Researcher: The target is a GIY-YIG domain-containing protein from Thalassovita.

Target sequence: MKHEDRKAAINAYKDRDPAQGIFAIRCPSEGVIWVGSTKDLDKIKNRIWFTLRMGTTPQKDLQRAWNSQGEDGFEFEELERFDADLIDLAQRRMRKERRDYWLEKFAARPF

Starting minibinder: DYSFLYRLSNEELERFIRRAIRRLARRRSGRARSKARRLYKALRAVLSATSEDRRELALDAIADILAEN

Co-folded model of the target and the binder:
């Protein structure tokens, strides 16, 4: 593959819409689950872990659990990945509806 | 929403965020104090970032904090 073809393919990949969906953060030792929605499933774990390491997470209970149990005590799970072919308005509606479904299913705290 | 943050120089960003922190300090509430403290930490993370990936993560954190109610 030519260098220019590889560069073009990389740029096309970077320009694609990110996958939206629902995620969970688990602290197994405390039996607590947080559920949230995101417009970018591929980046959300790294963003959350970065803010937890920095101590700037707005959810005080989540930050306290992290400070107490440490990074090794936490798990990230993708719960649902939406169909990328859906228009954004439909995915925005699904982010609300599917988050509420998973919150109830797990008796989870909102992220 | 906060995409302009990614186009600011470090000097412009620092001025912008310190102004936001001063506005929060005038409110004298625990919530405003917490938000200001978190903004300052994220600003320091941007200014000390050693890679573009870490800089982007720190800027994402600033944007998230600014977007809070």
């Amino acid at each position: 593959m030519k260098h220019e073809d590889r560069k073009a393919a990389i740029n096309a990949y970077k320009d694609r819409d990110p996958a939206q969906g629902i995620f969970a953060i688990r602290c197994p030792s405390e039996g607590v689950i947080w559920v949230g929605s995101t417009k970018d499933l591929d980046k959300i774990k790294n963003r959350i872990w970065f803010t937890l390491r920095m101590g700037t997470t707005p959810q005080k209970d989540l930050q306290r659990a992290w400070n107490s149990q440490g990074e090794d005590g936490f798990e990230f799970e993708e719960l649902e990945r939406f169909d990328a072919d859906l228009i954004d308005l439909a995915q925005r509606r699904m982010r609300k509806e599917r988050r509420d479904y998973w919150l109830e299913k797990f008796a989870a705290r909102p992220f | 929403d906060y995409s302009f943050l990614y186009r600011l120089s470090n000097e412009e960003l620092e001025r912008f965020i310190r102004r936001a922190i001063r506005r929060l300090a005038r409110r004298r509430s625990g919530r405003a104090r917490s938000k200001a403290r978190r903004l300052y930490k994220a600003l320091r993370a941007v200014l000390s970032a050693t890679s573009e990936d870490r800089r982007e993560l720190a800027l994402d954190a600033i944007a998230d904090i600014l977007a809070e109610n």

Modeller: Every structure and change in binding here comes from prediction, not measurement.

Researcher: Would R54T hurt the binder's grip on the target?

Modeller: No, it is predicted to improve it. The binder's R54, on helix 4, only grazes the target's F50, whereas threonine rests against it. A short side chain with a methyl group may suit that aromatic ring better than a long, charged one. This variant becomes the current lead.

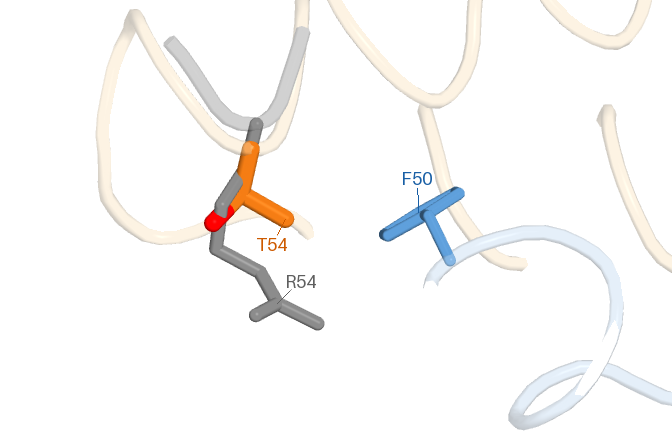
R54T beside the target's F50, with the old side chain gray, the new one orange and target residues blue. Only one of the repeated predictions is pictured each time, with dashes for its possible hydrogen bonds; the description keeps to bonds found in a majority of the models.

Researcher: Is K41L with A58E an upgrade or a downgrade?

Modeller: A large predicted downgrade. In the current lead, K41 on helix 3 lies against the target's T56, and A58 on helix 4 against its F50. The variant has no reliable docked position. A larger, charged residue may fit poorly beside the ring, but either edit could be responsible.

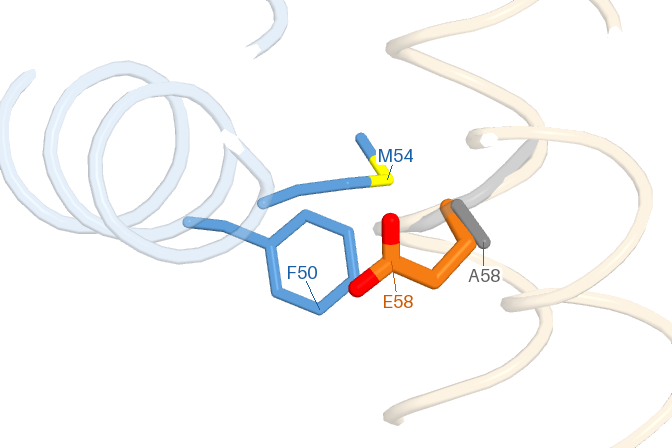
A58E overlaid on the earlier design's pose, with the target's F50 and M54.

Researcher: I'm worried A45K with I65L might wreck binding. Should I be?

Modeller: Yes, binding is predicted to worsen sharply. The binder's A45, on helix 3, brushes the target's F50 and M54, while I65 on helix 4 skims its T56. After the edits, the complex is too uncertain to read. Lysine may be awkward among those nonpolar side chains, though its effect isn't isolated.

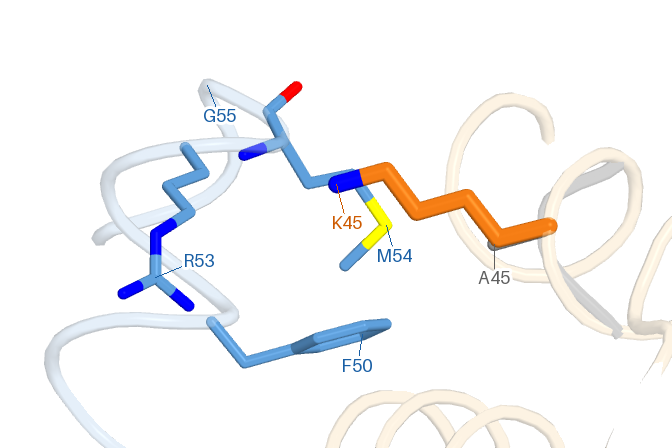
A45K placed on the earlier design's pose, near the target's F50, M54 and G55.

Researcher: Would L57I count as affinity maturation?

Modeller: No, it greatly erodes predicted affinity. The binder's L57 nestles against the target's R47 and F50, and isoleucine leaves no convincing bound arrangement. The two are equally large and similarly hydrophobic, so shape probably matters: isoleucine branches closer to the backbone and may not fill the same space.

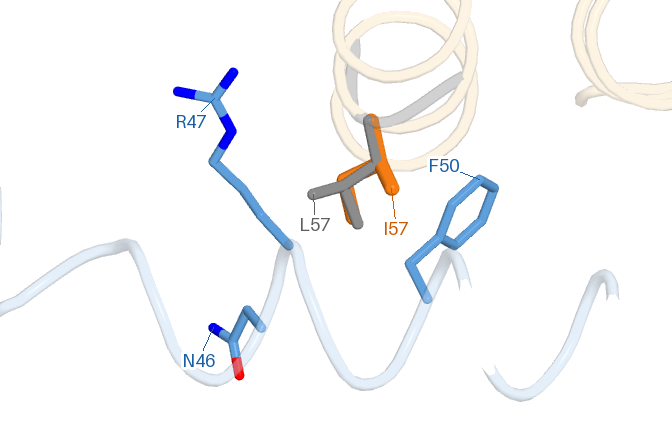
L57I overlaid on the earlier design's pose, with the target's N46, R47 and F50.

Researcher: Would R38Y with A58F loosen the binder's hold?

Modeller: Yes, the prediction is much weaker binding, with no dependable placement on the target. In the current lead, R38 on helix 3 leans on the target's loop at T56, and A58 meets its F50. Either new ring might crowd a surface that suits a flexible or small side chain.

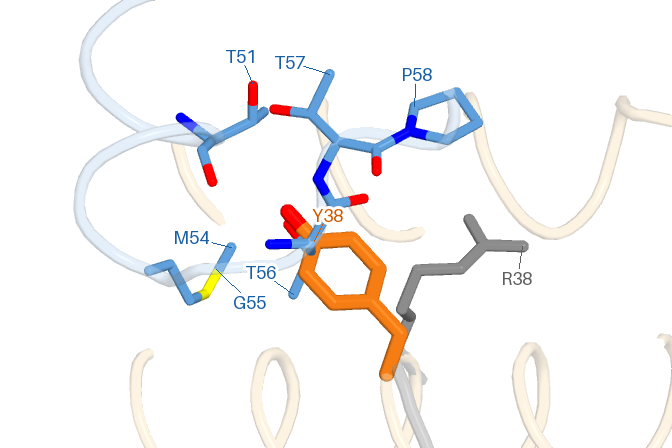
R38Y placed on the earlier design's pose, near the target's G55, T56 and P58.

Researcher: Is A45Q with D64N a step up or down?

Modeller: A long step down in predicted binding, and the docking becomes uncertain. The binder's D64, on helix 4, forms a salt bridge with the target's R47, which neutral asparagine cannot do. Glutamine also puts a polar group where A45 brushes the target's F50 and M54. Both could contribute.

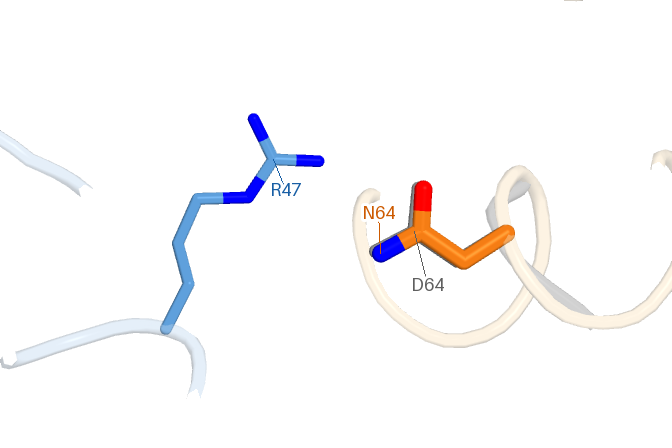
D64N overlaid on the earlier design's pose, with the target's R47.

Researcher: Should I worry about A45G with E68V?

Modeller: Yes, binding is expected to fall steeply, with no trustworthy complex. Glycine removes the binder's light touch on the target's F50 and M54, and tends to destabilize helices. E68, in the binder's tail, only grazes the target's P58. Such faint contacts don't explain a loss this large.

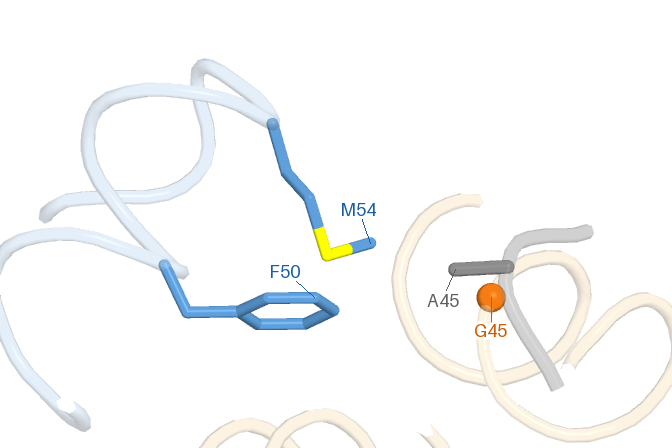
A45G beside the target's F50 and M54.

Researcher: Does A61R with E68V mature affinity?

Modeller: No, predicted affinity drops heavily, and the binder finds no clear position. Its A61, on helix 4, lightly touches the target's T51 and M54, where arginine may lack room. But E68V appears in the previous variant too, so I can't single out arginine.

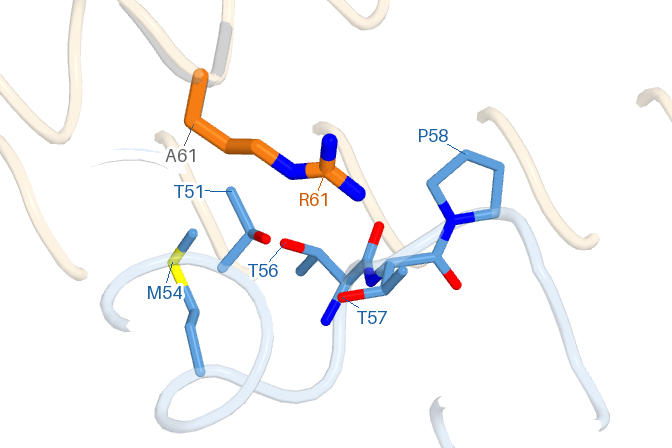
A61R placed on the earlier design's pose, near the target's T51, M54 and T56.

Researcher: Would K41I with E52D hurt the grip?

Modeller: No, the modelled grip improves. The binder's K41 rests on the target's T56, and isoleucine keeps that contact while adding M54. Position 52, on helix 4, has no lasting target contact either way. The extra hydrophobic packing is a plausible cause, though unproven, and the earlier K41L variant cautions that any hydrophobic residue may not do. Both edits join R54T in the current lead.

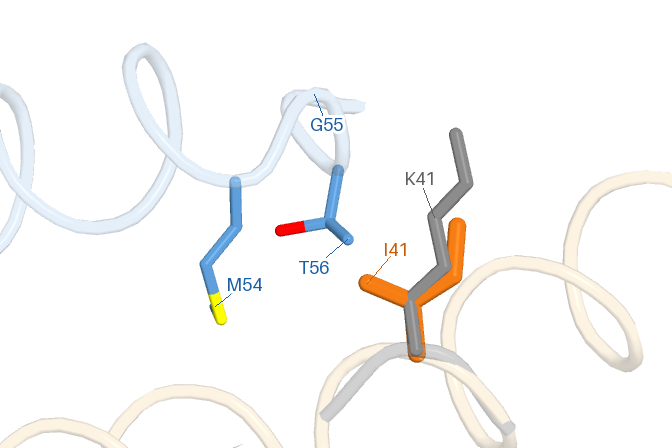
K41I with the target's M54, G55 and T56.

Researcher: Is E56R with I65V an upgrade or a downgrade?

Modeller: A severe downgrade in the prediction. The binder's E56, on helix 4, pairs with the target's K43, and arginine loses that salt bridge. The binder's L57 also loses contact with the target's N46. Position 65 has no steady contact before or after, so I suspect the charge reversal.

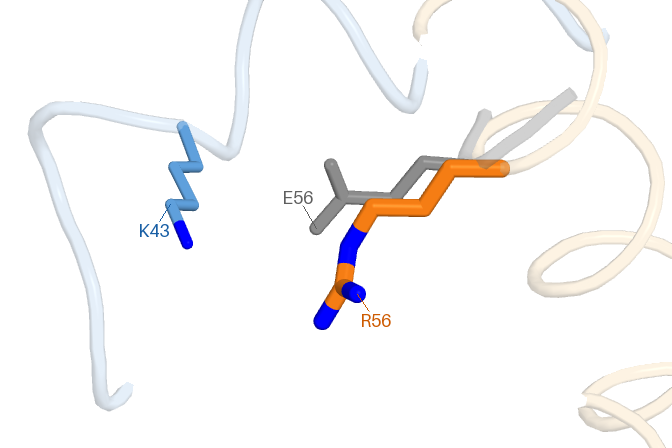
E56R beside the target's K43.

Researcher: Might S3D wreck binding?

Modeller: No, it seems to leave predicted binding alone. Position 3 is on the binder's helix 1, and neither serine nor aspartate engages the target, so the new charge has no partner there. The edit isn't kept.

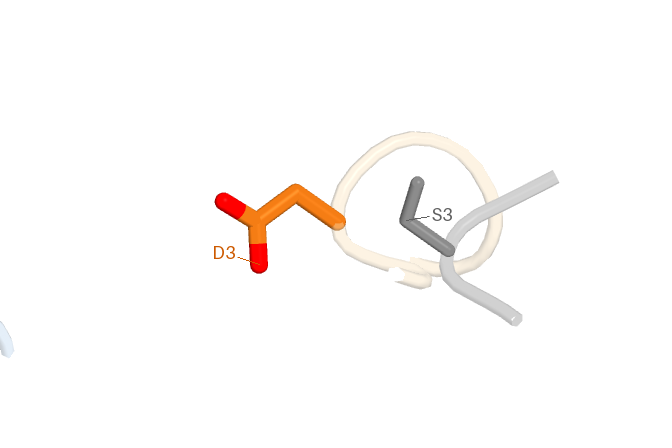
S3D, with no target residue close enough to draw.

Researcher: Is I41V with D64N an affinity-maturing change?

Modeller: No, it erodes computed affinity. The binder's valine still meets the target's M54 and T56, as isoleucine does, but N64 loses the salt bridge to the target's R47. That missing charge pair is the clearest difference, although valine's smaller surface may also cost something. The current lead stands.

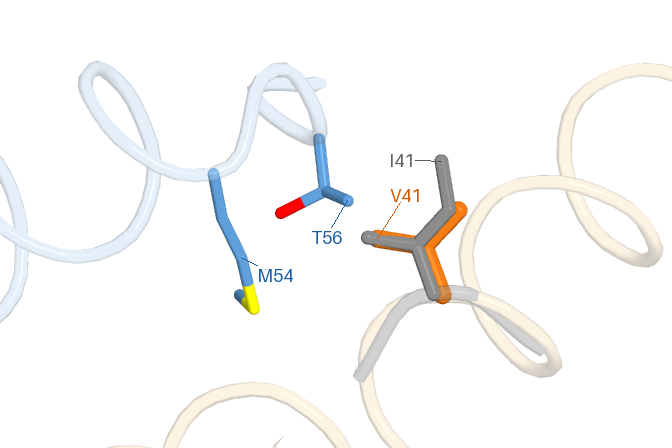
I41V with the target's M54 and T56.

Researcher: Would A58M with D60W weaken the hold?

Modeller: Yes, drastically in the prediction, leaving no credible docking. The binder's D60, on helix 4, both lies against the target's R47 and balances its charge, whereas tryptophan is bulky and neutral. Methionine also enlarges position 58 beside the target's F50. Either could disrupt this patch.

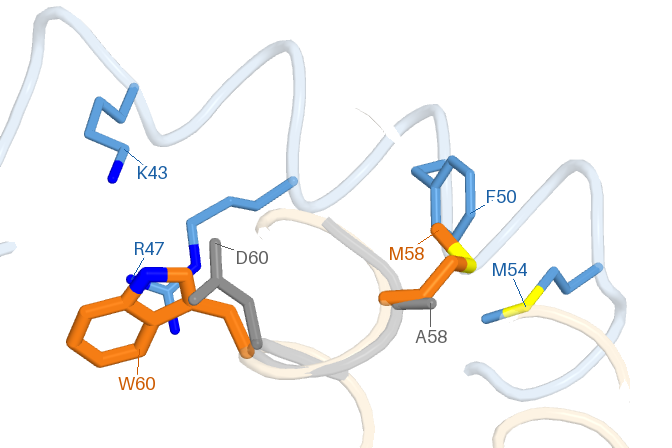
D60W and A58M overlaid on the earlier design's pose, with the target's K43, R47, F50 and M54.

Researcher: Does D64H with E68K move binding up or down?

Modeller: Far down, by prediction, and the bound arrangement is unresolved. The current lead pairs D64 with the target's R47 and now rests E68 against its P58. Removing both acids and adding a lysine probably suits this positively charged face poorly.

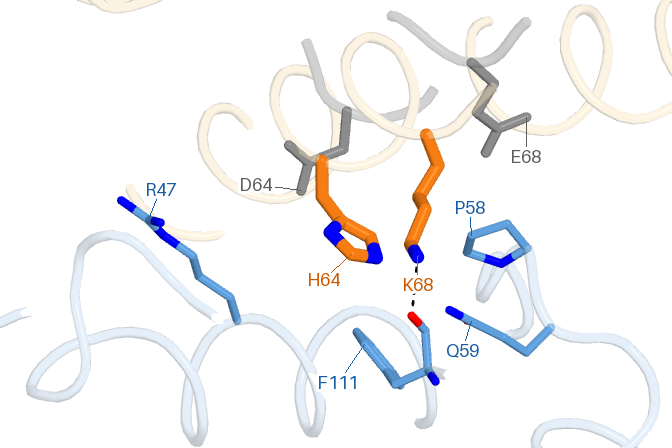
D64H and E68K near the target's R47, P58 and Q59.

Researcher: I'm worried about S34D with A42L. Should I be?

Modeller: No, they should enhance predicted binding. On helix 3, S34 has no steady partner, but aspartate forms a salt bridge with the target's K60. A42 only grazes the target's M54, while leucine settles against its T56. The binder's R37 also gains a hydrogen bond to the target's G55 backbone, though T54 no longer rests on the target's F50. A firmer hold on the loop may outweigh that loss, but I can't divide the credit. Both edits enter the current lead.

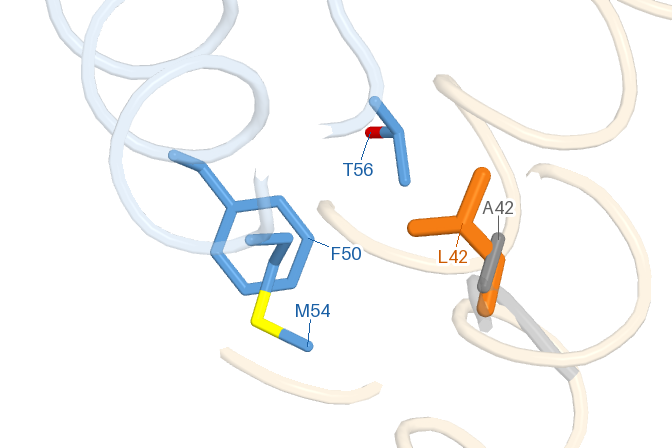
A42L with the target's F50, M54 and T56.

Researcher: Would R37W with A45M mature affinity?

Modeller: No, predicted affinity falls a long way. The binder's R37 sits near the target's like-charged K60, but also bonds to its G55 backbone, and tryptophan makes no lasting contact. Methionine presses on the target's F50 and M54 more fully than A45 does, yet the binder's I41 loses M54. The new packing may simply displace the old while the hydrogen bond disappears.

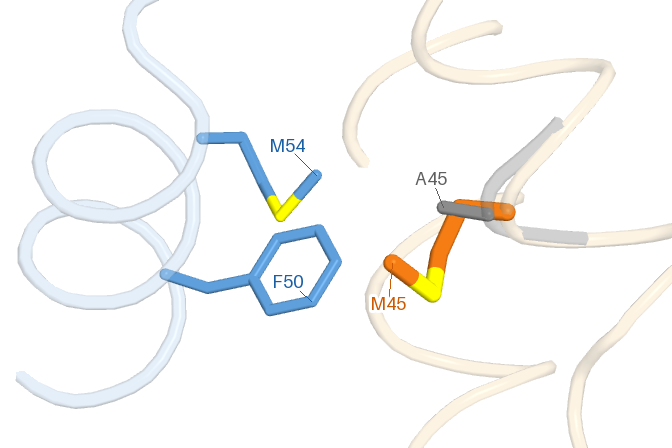
A45M beside the target's F50 and M54.

Researcher: Which design comes out best overall?

Modeller: The current lead, carrying S34D, K41I, A42L, E52D and R54T. It is predicted to bind far better than the start, with a confidently modelled interface.

Final sequence: DYSFLYRLSNEELERFIRRAIRRLARRRSGRARDKARRLYILLRAVLSATSDDTRELALDAIADILAEN

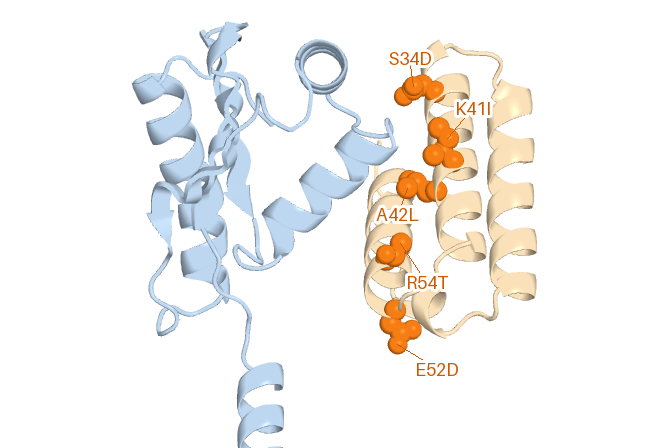
The final complex, with the target pale blue, the binder pale orange and side chains that differ from the start as orange spheres.

Researcher: What does this target want from a binder?

Modeller: The predictions favor acids facing its basic residues: the binder's D34, E56 and D60 pair with the target's K60, K43 and R47, respectively. D64 also looks worth keeping, although its salt bridge isn't evident in the final model.

Between those charges, they favor closely fitted nonpolar side chains. On helix 4, the binder's L57 and small A58 cover the target's F50, and threonine is preferred over arginine at 54. On helix 3, I41 meets the target's M54 and T56, and L42 its T56. The binder's R37 bonds to the target's G55 backbone, while R38 lies along its T56 and P58.

They argue against removing the interface acids, enlarging the binder's A58 or A61, or replacing A45, though all that evidence comes from paired edits. The clearest single warning is L57I: beside the target's F50 and R47, even a change of shape alone carries a large predicted cost.